Engineer: The target is a single-stranded DNA-binding protein, with this sequence: MSVNKVILLGHVGKDTDVKCFDNGSSVASFSLATTEKGYTAQNGTQIPDRTEWHNIVCWKGLSKVAEQFVKKGTQIYIEGKIRTRSYDDQNGVKRYVVEVYADKLELLGKRDSDNQQSNQPPAYNAPSSDDMPADDLLF

The starting design is a 67-residue minibinder: GPEDDRELERLFDRADAAVDELDDAEARRGRGVTEAEVRAAYRRWVRAFDAFMPKFKEVIEKERRAQ

Predicted starting complex, target first:
């Protein structure tokens, strides 16, 4: 018996990607930032903030909730399953994408004007982090 | 484009059916559904999403780039 369970609490980084189909079903995807706060060590060393980006996929009823209520900057609690999928890019190089398939979603805060200020999550990671930013996570 | 949308909907329908099958198998585990059947449903779910997700991301990217 195995367990595949992911629990995340973080902030939404970019607008939610949504596709609606003729039968009324939909799928939603968004990026979620979780941040481990930095600190100053006993020896004076500055330990920086560390942000991890997660690709969240919502299906069926959860996609409707995400479409309606999940905006850039929203604080959200997620439970789901992690899965790594692969594809070959146009140069034939195998690439990997890590996704969390949500089975529980709970809103903890509402977006406001401060969330517009905090709409820098894609820019939180220095430009050197852009090779792993939400754009790659959305593929 | 309309062709991309039709293909994406077909892939969505397969993935949606796989989700339903997996949810049903997991709910009935040990009550008429074996562990092997649950694993088979999970593998079908995996294959359906491996086909769907890349296409979903491709279509979204094309839509974002088409001003």
């Amino acid at each position: 018996m195995s367990v595949n369970k992911v629990i995340l609490l973080g902030h939404v980084g970019k607008d939610t990607d949504v596709k609606c189909f003729d039968n009324g079903s939909s799928v939603a995807s968004f990026s979620l930032a979780t941040t481990e706060k930095g600190y100053t060590a006993q020896n004076g060393t500055q330990i920086p903030d560390r942000t991890e980006w997660h690709n969240i996929v919502c299906w069926k009823g959860l996609s409707k909730v995400a479409e309606q209520f999940v905006k850039k900057g929203t604080q959200i609690y997620i439970e789901g399953k992690i899965r790594t999928r692969s594809y070959d890019d146009q140069n034939g190089v195998k690439r990997y994408v890590v996704e969390v398939y949500a089975d529980k979603l709970e809103l903890l805060g509402k977006r406001d004007s401060d969330n517009q200020q905090s709409n820098q999550p894609p820019a939180y990671n220095a430009p050197s982090s852009d090779d792993m930013p939400a754009d790659d996570l959305l593929f | 484009g309309p062709e991309d949308d039709r293909e994406l909907e077909r892939l969505f329908d397969r993935a949606d059916a796989a989700v339903d099958e997996l949810d049903d198998a997991e709910a009935r585990r040990g009550r008429g559904v074996t562990e092997a059947e649950v694993r088979a449903a999970y593998r079908r779910w995996v294959r359906a999403f491996d086909a769907f997700m890349p296409k979903f991301k491709e279509v979204i990217e094309k839509e974002r780039r088409a001003q």

How does it sit?

Analyst: Its two helices lie across the target's strands and loops. Binder F12, F49, F52 and F56 cover a patch that includes target F21, V27, W59 and Y101, while acidic binder residues pair with target K19, K60 and R83. Every structure and effect on binding here comes from computation, not experiment.

Engineer: The first step is V46L with M53W. Binder V46 rests against target R83, and M53 against target V57 and R85. Which way does predicted binding move?

Analyst: Sharply downward. No reliable bound arrangement emerges, so there are no contacts to interpret. The added bulk may not fit. The starting design remains the current lead.

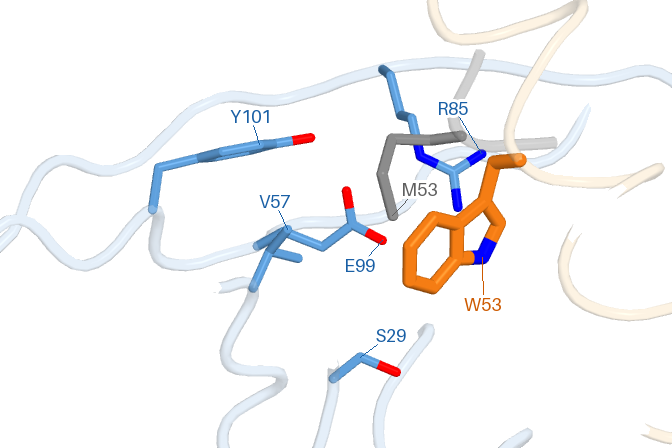
M53W near target V57, R85 and Y101, with the old side chain gray, the new one orange and target residues blue. Each close-up shows one of several predicted models, with close polar atoms joined by dashes; some don't hold up in repeat predictions, and the text doesn't count them.

Engineer: Next, M53W comes with V19Y, where the valine touches target W59. Is that a predicted improvement or a regression?

Analyst: A regression. Binder W53 reaches target S29 and V57, but Y19 only grazes target W59 and K81, and binder F56 loses target S29. The larger rings may disturb how the helices settle.

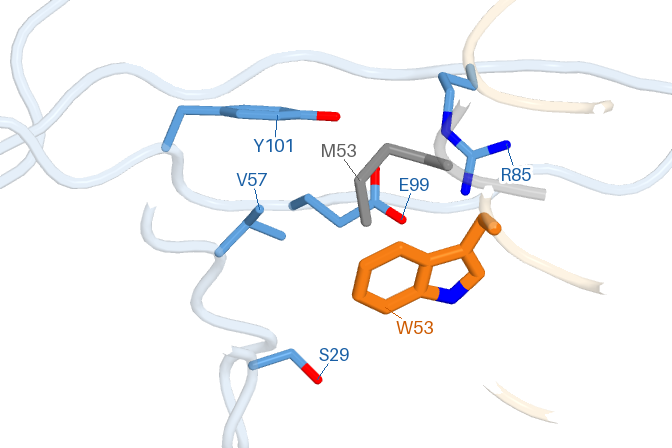
M53W beside target S29, V57 and R85.

Engineer: Take V19M at that same W59 contact, plus E63D, where the glutamate forms a salt bridge with target K19. Is modelled binding better, or not?

Analyst: Not better; about the same, so neither change is kept. Both new residues preserve those contacts, though binder D20 loses target K60 and binder W45 loses target Y101.

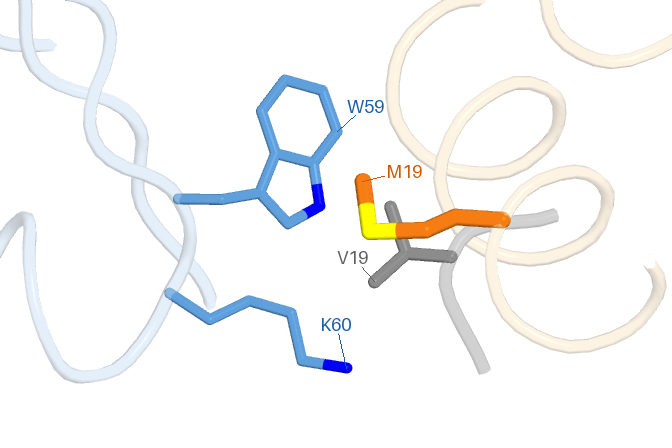
V19M beside target W59 and K60.

Engineer: Now V19M joins F49M and I60V. Binder F49 lies against target W59 and Y101, and I60 against target D17. Would you expect weaker binding than the current lead's?

Analyst: No, better binding is expected, and this becomes the current lead. All three positions keep their partners. Binder D50 gains a salt bridge to target R85, while D20 loses its bridge to target K60. Flexible methionines may fit around the target's rings more easily, but no single change can take the credit.

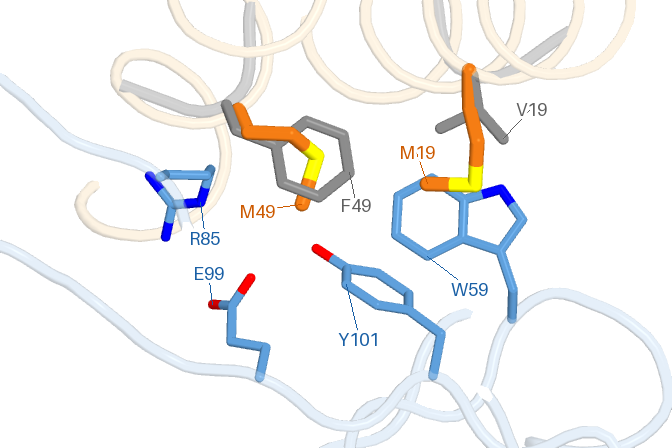
F49M and V19M near target W59, R85 and Y101, with the old binder laid onto the new pose.

Engineer: Binder D5 pairs with target K19, and L8 touches target K19 and F21. What would you anticipate from D5W with L8E?

Analyst: A predicted decline. Binder E8 keeps both contacts and adds a salt bridge to K19, which W5 hardly reaches. Moving the charge closer to target F21 may carry a cost in shedding water.

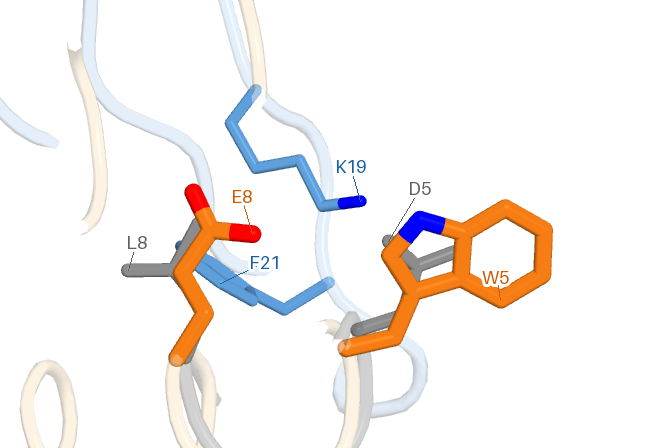
L8E and D5W beside target K19 and F21.

Engineer: L8T changes that leucine again, alongside F56I. Binder F56 spans target D17, V18, K19, V27 and S29. Where does computed binding go?

Analyst: Downward. Binder T8 only brushes its partners, and I56 meets target K19, F21 and F139 instead. Isoleucine probably cannot cover the strands as the flat ring does.

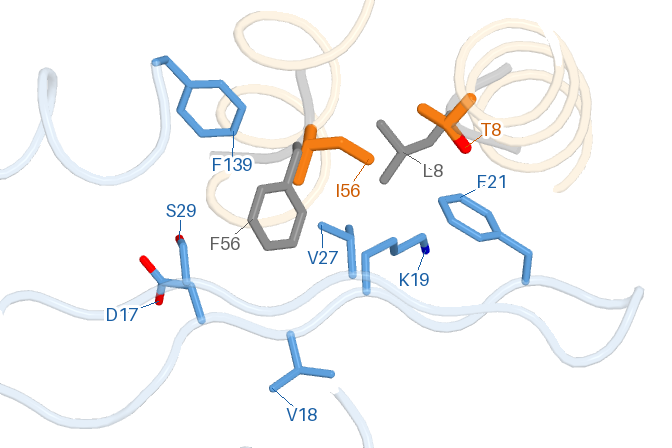
F56I and L8T among target D17, K19, F21, V27 and F139.

Engineer: Binder E9 touches target F21 and hydrogen-bonds to N23, close to the like-charged D22. Binder F52 sits on target V27 and W59. Is E9L with F52R modelled as a gain or a loss?

Analyst: A large loss. Binder L9 keeps only F21, R52 just skims target Y101, and binder F12 loses target F21 and S25. A charge on this hydrophobic patch is a likely cause, though the lost hydrogen bond may contribute.

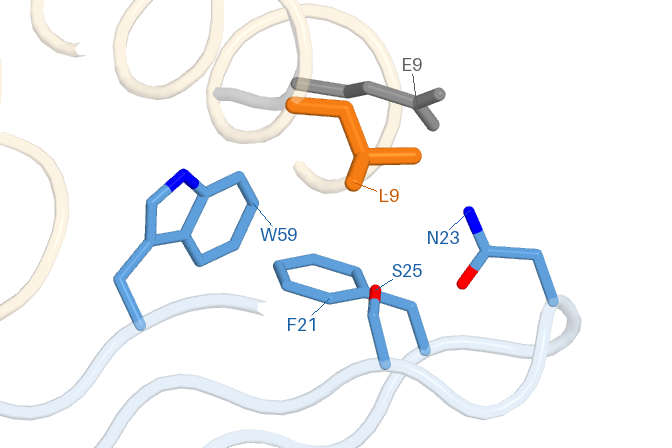
E9L near target F21, N23 and S25, with the old binder laid onto the new pose.

Engineer: Binder L22 lightly touches target R83, while K57 bridges to target D17 and hydrogen-bonds to S29. Is predicted binding better after L22V and K57M?

Analyst: No, it's worse. Binder V22 has no lasting contact, and M57 only grazes target R85. Methionine cannot replace lysine's charged, hydrogen-bonding tip, which plausibly explains part of the drop.

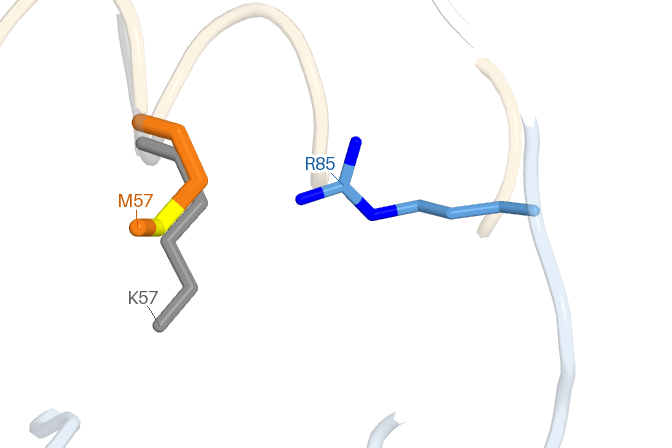
K57M near target R85, with the old binder laid onto the new pose.

Engineer: Consider D13N, F56K and R64Q. Binder D13 hydrogen-bonds to target N23, F56 covers the strands, and R64 pairs with target D17. Should we expect weaker binding?

Analyst: Yes, that is the prediction. Binder N13 keeps its bond, but Q64 disengages. K56 bridges to target D17 and touches K19 and V27, giving up V18 and S29. The new ion pair apparently cannot repay the loss of ring and arginine.

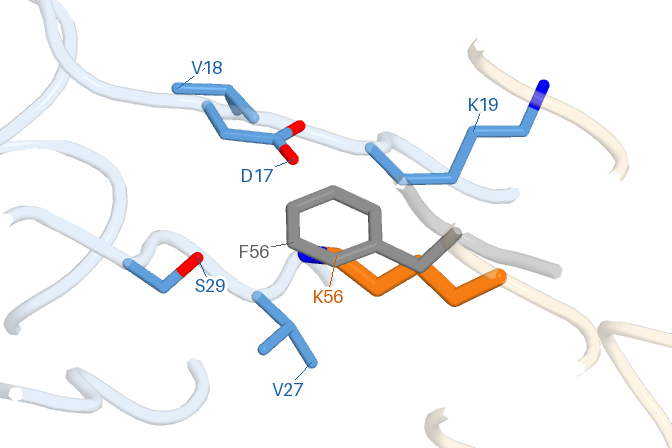
F56K among target D17, K19 and V27.

Engineer: What would you anticipate from D13E and M19W, at the contacts with target N23 and W59 respectively?

Analyst: A decline in modelled binding. Binder W19 still meets W59, and binder D20 regains target K60, but E13 loses the hydrogen bond. Glutamate may be too long where aspartate and asparagine both reach N23, though the bulky tryptophan could also matter.

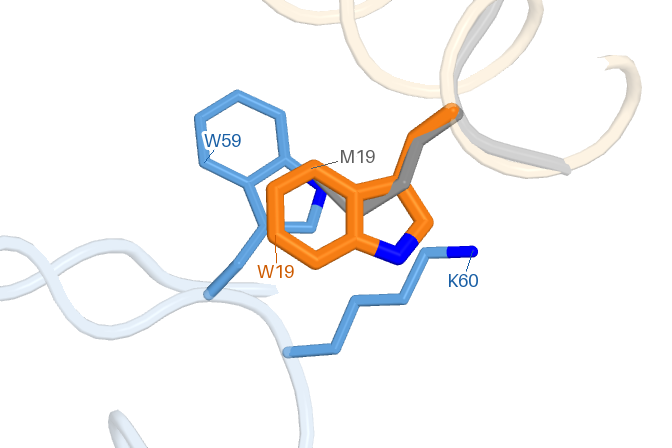
M19W near target W59 and K60, with the old binder laid onto the new pose.

Engineer: This step combines V46L, M49F and V60I. Binder V46 currently has no stable partner, M49 touches target W59 and Y101, and V60 touches target D17. Which direction does predicted binding take?

Analyst: Downward. Binder L46 picks up target R85 and the restored residues keep the same partners, so the contacts don't explain it. The result fits a preference for M49 or V60, or a penalty from L46.

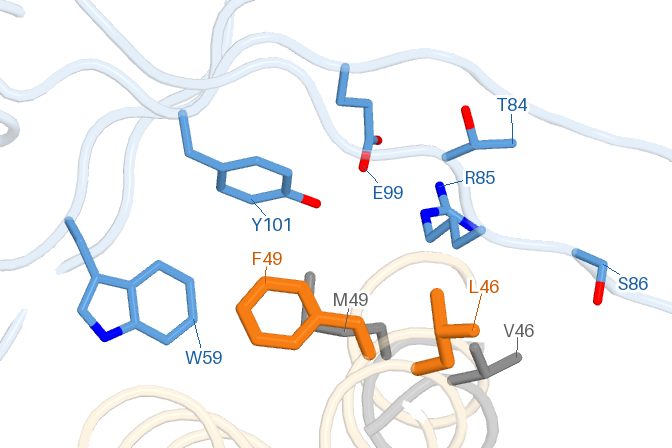
M49F and V46L among target W59, R85 and Y101.

Engineer: L8A trims the leucine against target K19 and F21, and A17V alters a binder position with no regular target contact. Improvement or regression?

Analyst: A predicted improvement, and both changes enter the current lead. Binder A8 touches only F21, and V17 stays out of contact. The contacts offer no clear reason; alanine may favor the helix or leave target K19 more room.

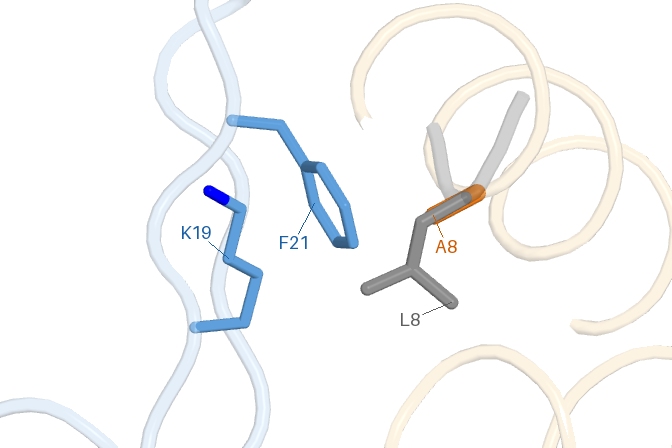
L8A beside target K19 and F21.

Engineer: Binder D5 bridges to target K19, while D50 bridges to target R85 and touches Y87. Is computed binding better with D5N and D50N?

Analyst: Better, yes, making this the current lead. Binder N5 hydrogen-bonds to K19, and N50 to R85 and the backbone of target S86. Amides both donate and accept hydrogen bonds and shed water more cheaply than carboxylates, which may help at either site.

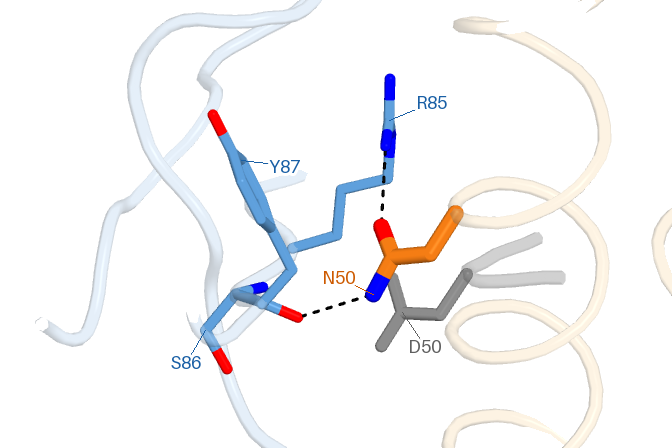
D50N beside target R85, S86 and Y87.

Engineer: Binder D16 hydrogen-bonds to target W59 and pairs with K60, and F52 now covers target F21, V27 and W59. Would you expect D16P with F52W to bind less well?

Analyst: Yes, far weaker binding is expected. Binder P16 touches W59 without the polar bonds, W52 loses F21, and binder F12 loses target S25 and W59. Proline may distort the helix, and tryptophan may crowd its neighbours.

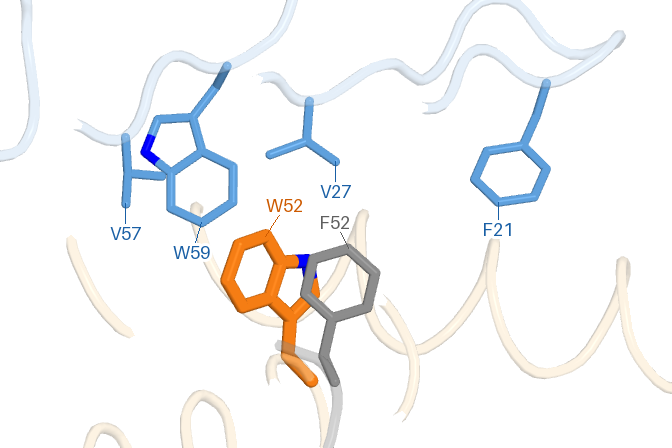
F52W among target F21, V27 and W59.

Engineer: Binder L22 leans on target R83, and E26 bridges to target K81 and R83. What do you anticipate from L22M and E26W, with F52R on the hydrophobic patch?

Analyst: A steep predicted decline, with no dependable placement of the binder. That echoes the earlier step containing F52R, although removing the acid at binder position 26 could also hurt.

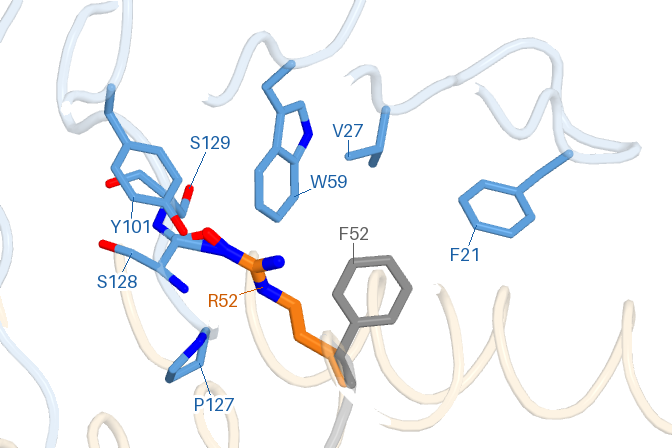
F52R with target F21, V27, W59 and Y101.

Engineer: F52Y changes that same ring, and F56I replaces the one over target D17, V18, K19, V27 and A28. Which way does modelled binding move?

Analyst: Far downward. Binder Y52 only skims target F21, V27 and F139, while I56 again shifts to target K19, F21 and F139. A hydroxyl may suit this patch poorly, compounding the loss of the neighbouring ring.

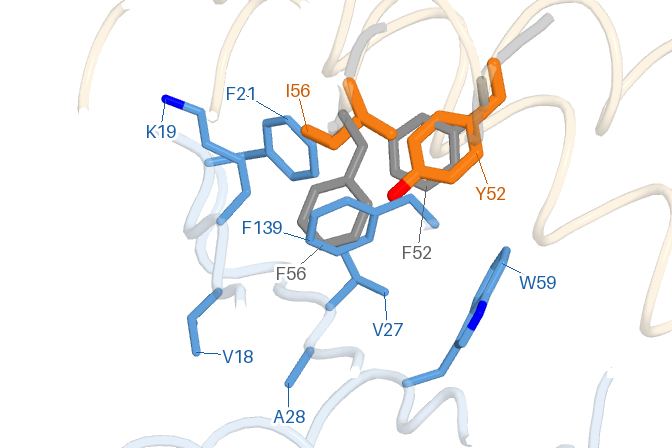
F56I and F52Y among target K19, F21, V27, W59 and F139.

Engineer: E26Y replaces the acid paired with target K81 and R83, and N50Q lengthens the amide bonded to target R85 and S86. Does the prediction improve or regress?

Analyst: It regresses. Binder Y26 finds no steady partner, Q50 trades its hydrogen bonds for contact with target Y87, and binder D23 loses target K81. Charge at one site and reach at the other may both matter.

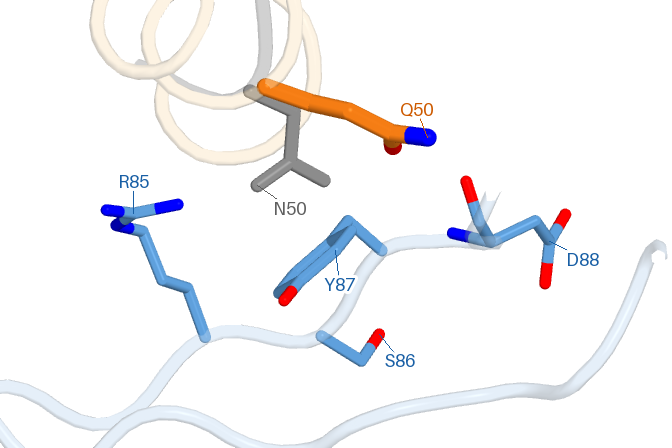
N50Q beside target R85, S86 and Y87.

Engineer: Which design comes out best overall?

Analyst: The one carrying D5N, L8A, A17V, V19M, F49M, D50N and I60V. Its predicted binding is far better than the start's, and its interface is modelled with confidence: GPEDNREAERLFDRADVAMDELDDAEARRGRGVTEAEVRAAYRRWVRAMNAFMPKFKEVVEKERRAQ

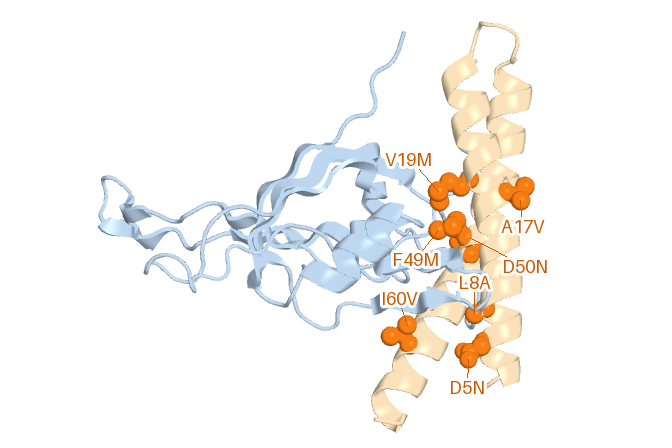
The final complex, with the target pale blue, the binder pale orange and side chains that differ from the start as orange spheres.

Engineer: So what does this target want from a binder?

Analyst: The predictions favor a hydrophobic centre: binder F12 and F52 over target F21, V27 and W59, binder F56 across the adjoining strands, and flexible M19 and M49 against target W59 and Y101. Small side chains at binder positions 8 and 60 accompany gains.

Around that centre, they favor matched charges: binder D16 with target K60, binder D23 and E26 with target K81 and R83, binder K57 and R64 with target D17, and an acid at binder position 63 with target K19. Short hydrogen-bonding side chains suit binder positions 5, 13 and 50.

They disfavor replacing binder F52 or F56, putting tryptophan at position 53, placing proline at 16, and stripping the charge from 26, 57 or 64. Since every step combines changes, each preference for a single position remains an inference.